An arginine on an exposed strand of the bacterial ribosome hibernation promoting factor is the landmark of this site. Around it, neighboring strands mix hydrophobic side chains with acidic ones, and a helix contributes a lysine. The binder is an antibody Fv.

Target sequence: METHFTFRNMEPSDSAKEHVLKKMKKFQKYLIKPTRSTVILSTDRFLKQCEIAVIDNGHEYVGVESNQDMYVAIDKAVDKITTQLKKAKEKIKDHKKS

Starting design: VH: QVQLQESGPGLVKPSETLSLTCTVSGFSVTDFNLHWVRQAPGKGLEWLGVIFVGGSTTYNTPFTSRLTISVDTSKNQFSLKLSSVTAADTAVYYCARETLDAFSHWGQGTLVTVSS VL: EIVLTQSPDFQSVTPKEKVTITCRASQSVLLQLHWYQQKPDQSPKLLIKHATELESGIPSRFSGSGSGTDFTLTINSLEAEDAATYYCQQTLSDPWTFGQGTKLEIK

All structures here, and all judgments of stronger, weaker or unchanged binding, come from computation rather than measurement. Binder residues are marked heavy or light and numbered sequentially along each chain; unmarked residues belong to the target.

## Variant 1: heavy L100E

Heavy Leu100, in CDR-H3, rests against Thr38, Ile40, Glu51 and Ala53 and makes a backbone hydrogen bond to Glu51. The predicted verdict on L100E is strongly detrimental. No reliable pose emerges, probably because the mutation puts a negative charge on a partly hydrophobic patch beside Glu51.

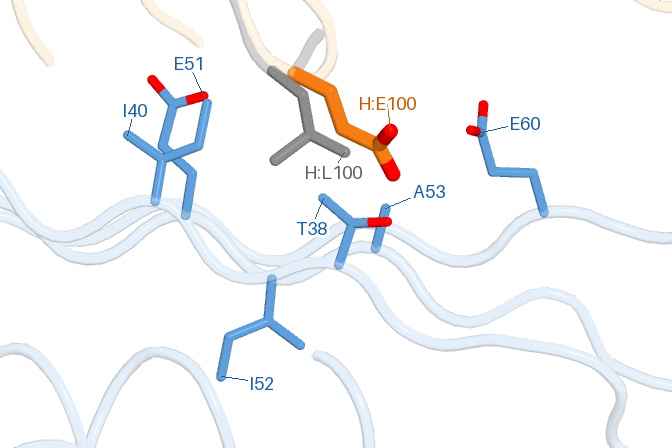
Heavy L100E, overlaid on the earlier pose near Thr38, Ile40, Glu51 and Ala53, with the old side chain gray, the new orange and target residues blue. Only one of the repeated predictions is pictured each time, with dashes for its possible hydrogen bonds; the discussion ignores those that don't recur across predictions.

## Variant 2: heavy F32M

Heavy Phe32, in CDR-H1, lies against Val62. Modelled binding is essentially unaffected by F32M. Methionine keeps the contact, suggesting that a ring is optional, but the mutation is not adopted.

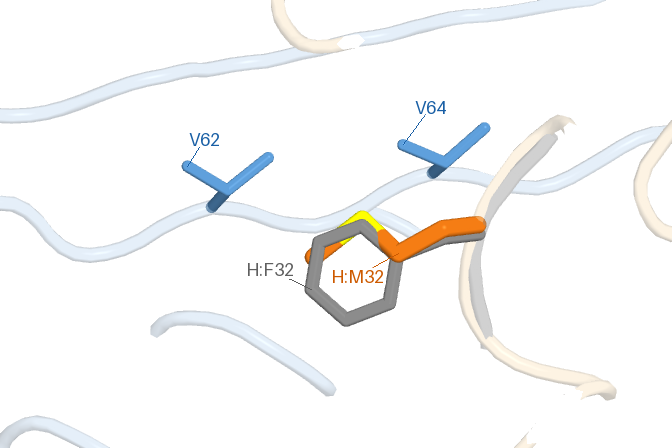
Heavy F32M beside Val62 and Val64.

## Variant 3: heavy T58S

Heavy Thr58, in CDR-H2, hydrogen bonds to Asp44. The computed outcome of T58S is no real change, and threonine stays. Serine only grazes Asp44, so this bond seems to contribute little.

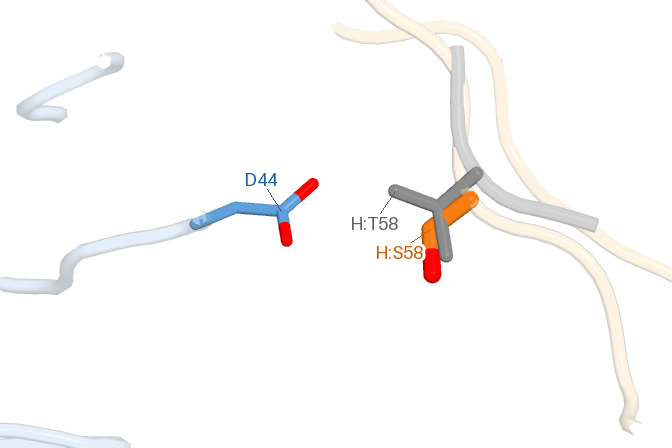
Heavy T58S beside Asp44.

## Variant 4: heavy D31E and L100D

Heavy Asp31, in CDR-H1, forms a salt bridge with the helix residue Lys80, while heavy Leu100 covers the Ile40 patch. Together, these mutations sharply lower predicted affinity and leave the pose uncertain. An acid at heavy position 100 is again suspect, although the two effects cannot be separated.

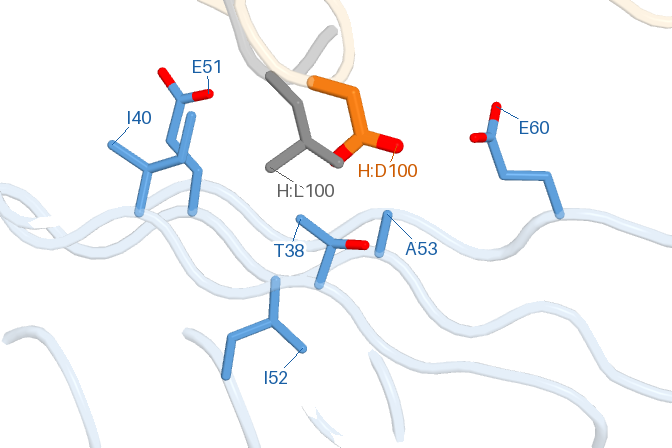
Heavy L100D, overlaid on the earlier pose near Ile40, Glu51 and Ala53.

## Variant 5: heavy D31S and V53I

Heavy Asp31 pairs with Lys80. Heavy Val53, in CDR-H2, contacts Val64 and Glu65 and makes a backbone hydrogen bond to Ser66. The modelled verdict is severely detrimental, with no dependable pose. Lost charge pairing, crowding by the larger isoleucine, or both could be responsible.

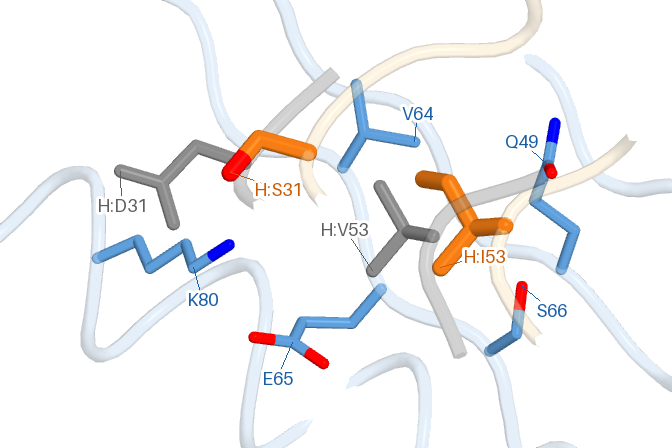
Heavy V53I and D31S with Val64, Glu65, Ser66 and Lys80.

## Variant 6: heavy D31W

Here heavy Asp31, the partner of Lys80, is replaced alone. Predicted binding is greatly diminished, and the antibody cannot be placed with confidence. Tryptophan is bulky and cannot form a salt bridge; either property may explain the loss.

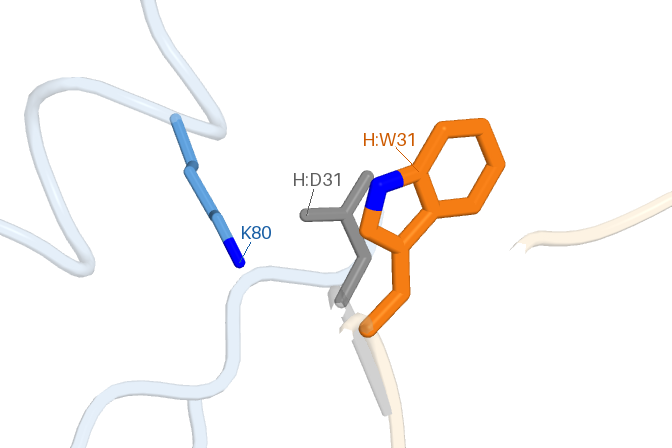
Heavy D31W with Lys80.

## Variant 7: heavy V53I and T58S

Heavy Val53 sits on Val64 and Glu65, and heavy Thr58 bonds to Asp44. The expected outcome for target engagement is a large loss, with the pose unresolved. Since T58S alone is tolerated, V53I is the likelier cause: even one extra carbon may crowd a closely fitted position.

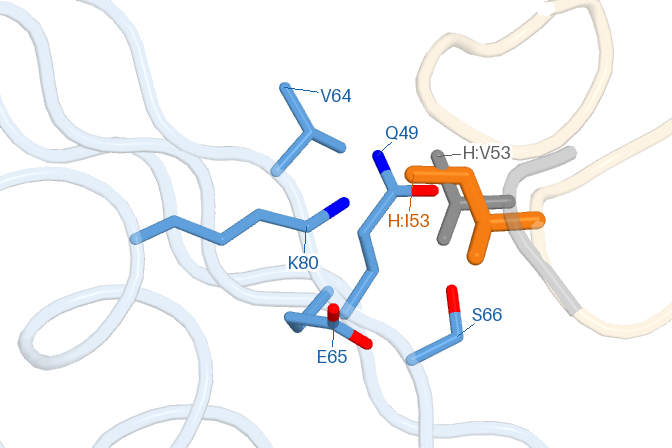
Heavy V53I with Val64, Glu65 and Ser66.

## Variant 8: heavy D101Y and light D94Y

Heavy Asp101, in CDR-H3, touches Ile40 and forms a salt bridge with the landmark Arg8, but lies near the like-charged Glu51. Light Asp94, in CDR-L3, similarly sits near Asp44. The two tyrosines lower computed affinity drastically. No trustworthy pose remains to explain this, though their bulk may outweigh any relief of repulsion.

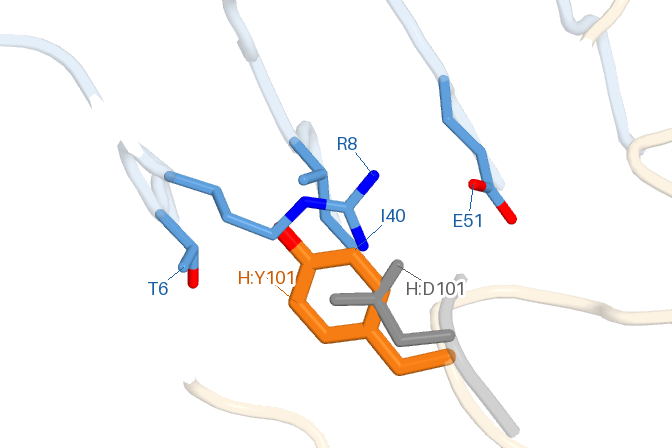
Heavy D101Y with Thr6, Arg8, Ile40 and Glu51.

## Variant 9: heavy D31Y and light K49I

Heavy Asp31 bridges to Lys80, while the framework residue light Lys49 just brushes Glu60. The pair is predicted to be highly detrimental and gives no settled pose. The result resembles that of heavy D31W, but the light mutation may also contribute.

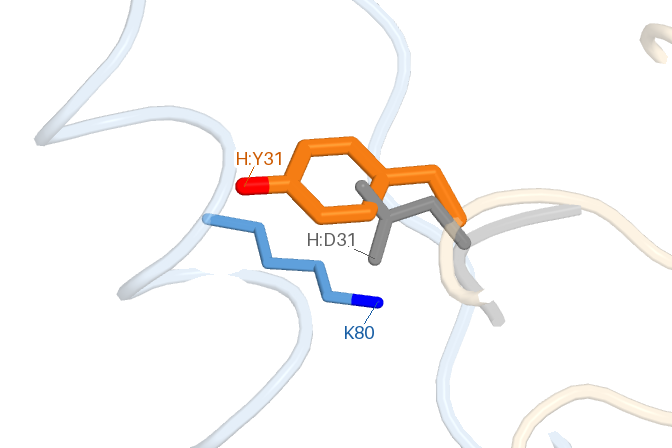
Heavy D31Y with Lys80.

## Variant 10: heavy L100Y and light E53K

Heavy Leu100 occupies the Ile40 patch, and light Glu53, in CDR-L2, forms a salt bridge with Arg36. Modelled binding is much diminished, and the new contacts are uncertain. Tyrosine may be too large for the patch, and lysine may repel Arg36.

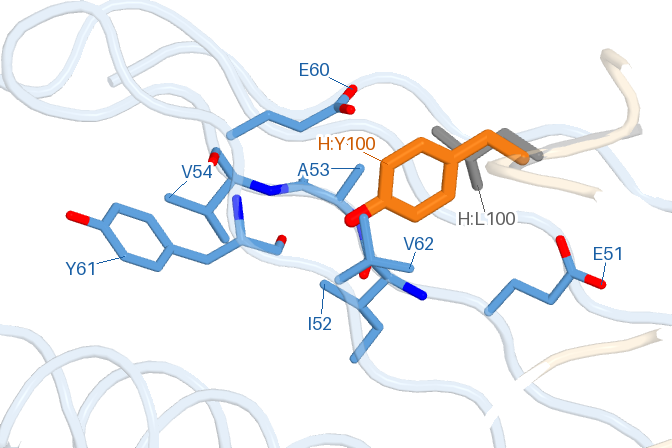
Heavy L100Y, overlaid on the earlier pose near Glu51, Ala53, Glu60 and Val62.

## Variant 11: heavy F52R and light L30E

Heavy Phe52, in CDR-H2, leans on Leu47; light Leu30, in CDR-L1, has no consistent target contact. The predicted outcome is a large improvement, and both mutations enter the best design so far.

Heavy Arg52 lies against Asp44 and forms a salt bridge with it, despite approaching the positive Arg8. Heavy Ser56 replaces heavy Thr58 as a hydrogen bond partner of Asp44. Light Glu30 still makes no lasting contact, so the new charge pair is the likelier explanation, although it is not tested alone.

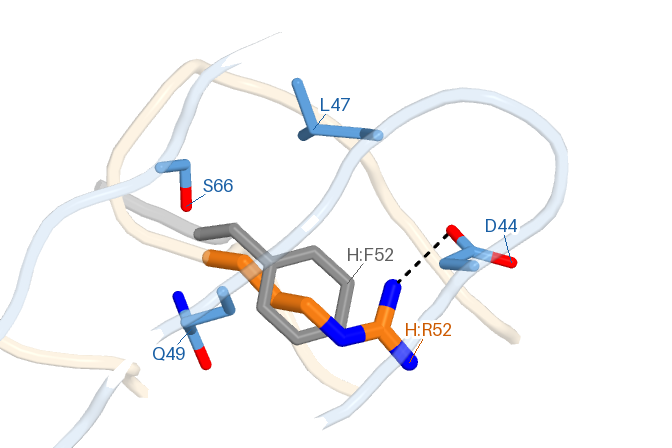
Heavy F52R with Asp44, Leu47 and Gln49.

## Variant 12: heavy T30A and D101L

Heavy Thr30, in CDR-H1, skims Lys80, while heavy Asp101 pairs with Arg8 and touches Ile40, close to Glu51. These mutations raise computed affinity, and both are carried forward.

Heavy Ala30 has no regular contact, whereas heavy Leu101 nestles against Arg8 and Ile40. Light Thr91 gains a backbone hydrogen bond to Arg8, and light Gln32 eases off Thr6. Arginine has a hydrocarbon stem as well as a charged tip, so nonpolar packing, plus relief from Glu51 repulsion, may more than repay the lost salt bridge. Leucine may also fit where the larger tyrosine does not.

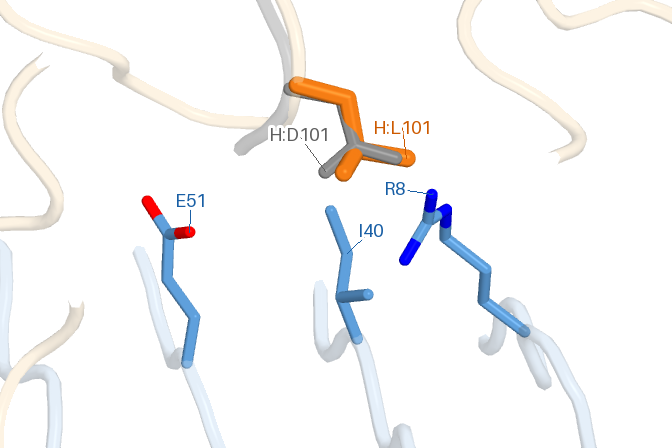
Heavy D101L with Arg8, Ile40 and Glu51.

## Variant 13: heavy V53I and light E53Q

Heavy Val53 engages Val64, Glu65 and Ser66, and light Glu53 pairs with Arg36. Against the best design so far, the computed verdict is strongly detrimental.

Heavy Ile53 keeps only Val64, light Gln53 scarcely reaches Arg36, and heavy Arg52 loses its packing against Asp44. A new salt bridge between light Lys49 and Glu60 apparently cannot compensate. Either mutation could be at fault, though every variant carrying heavy V53I fares badly.

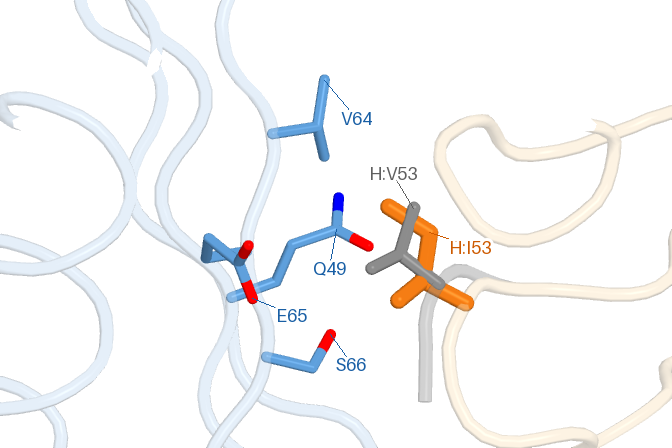
Heavy V53I with Gln49, Val64, Glu65 and Ser66.

## Variant 14: heavy R52K

Heavy Arg52 meets Asp44 through both packing and charge. Predicted binding is about the same with R52K, so arginine stays. Lysine sits near Arg8 and keeps the salt bridge without the packing, suggesting that positive charge matters most.

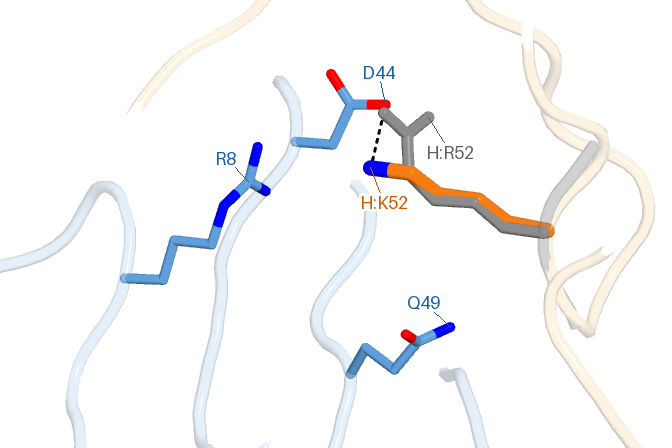
Heavy R52K with Arg8, Asp44 and Gln49.

## Variant 15: heavy T99H and L100N

Heavy Thr99, in CDR-H3, makes glancing contact with Glu51, Glu60 and Val62, while heavy Leu100 covers its patch. The modelled outcome is a large loss.

Heavy His99 hydrogen bonds to Glu51 and Glu60 and presses against Glu60 and Val62. Heavy Asn100 keeps Ile40 and the backbone bond but gives up packing with Thr38, Glu51 and Ala53. Added polar contacts seem unable to replace leucine's hydrophobic fit, though neither mutation is isolated.

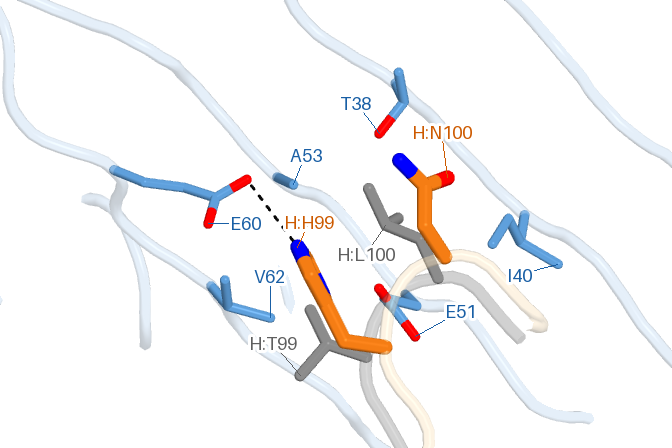
Heavy L100N and T99H with Ile40, Glu51, Glu60 and Val62.

## Variant 16: light Q32F

Light Gln32, in CDR-L1, now hardly reaches Thr6. Q32F raises predicted affinity and joins the best design so far.

The ring lies against Thr6 and Arg8, and light Leu92 gains a backbone hydrogen bond to Asn9. Aromatic faces interact favorably with arginine, which may outweigh the contacts lost: light Trp96 with Arg8, and the heavy Arg52 packing and heavy Ser56 hydrogen bond at Asp44.

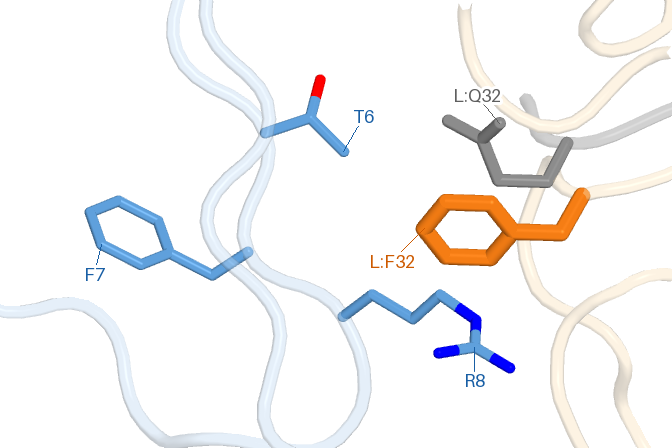
Light Q32F with Thr6, Phe7 and Arg8.

## Variant 17: light F32Y

F32Y adds a hydroxyl to the light Phe32 ring that covers Thr6 and Arg8. The predicted verdict is severely detrimental. Tyrosine keeps only Thr6, and the bond from light Leu92 to Asn9 disappears. The hydroxyl plausibly lacks room or a partner, displacing the ring from Arg8.

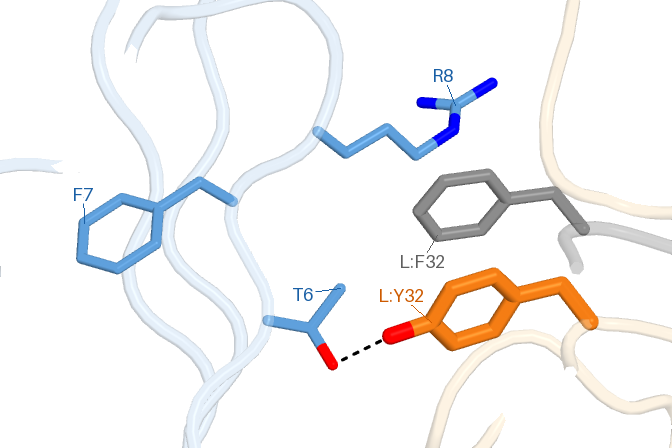
Light F32Y with Thr6, Phe7 and Arg8.

## What the target wants

The best design overall is variant 16, which carries heavy T30A, F52R and D101L with light L30E and Q32F. It is predicted to bind far better than the start, through a confidently modelled interface.

Final design: VH: QVQLQESGPGLVKPSETLSLTCTVSGFSVADFNLHWVRQAPGKGLEWLGVIRVGGSTTYNTPFTSRLTISVDTSKNQFSLKLSSVTAADTAVYYCARETLLAFSHWGQGTLVTVSS VL: EIVLTQSPDFQSVTPKEKVTITCRASQSVELFLHWYQQKPDQSPKLLIKHATELESGIPSRFSGSGSGTDFTLTINSLEAEDAATYYCQQTLSDPWTFGQGTKLEIK

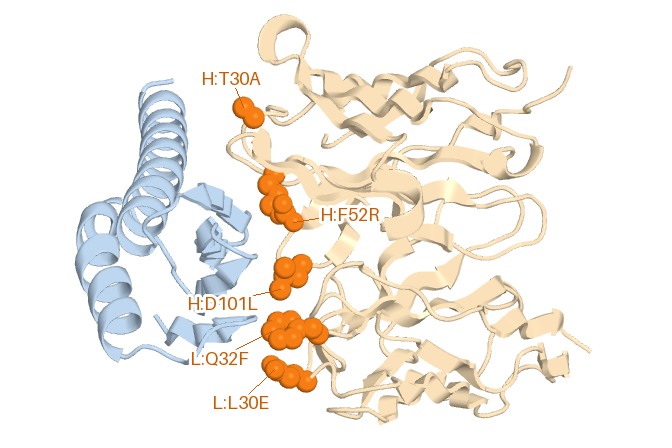
The final complex, with the target pale blue, the binder pale orange and side chains that differ from the start as orange spheres.

The predictions favor a hydrophobic center: leucines at heavy 100 and 101 around Ile40, and phenylalanine at light 32 against Thr6 and Arg8. Valine suits heavy 53, while heavy 32 accepts phenylalanine or methionine against Val62. Around this center they favor complementary charges: arginine or lysine at heavy 52 for Asp44, aspartate at heavy 31 for Lys80 and, less certainly, glutamate at light 53, whose bridge to Arg36 appears in earlier designs.

They disfavor an acid at heavy 100, tryptophan at heavy 31 and tyrosine at light 32. Paired mutations also caution against asparagine or tyrosine at heavy 100 and isoleucine at heavy 53.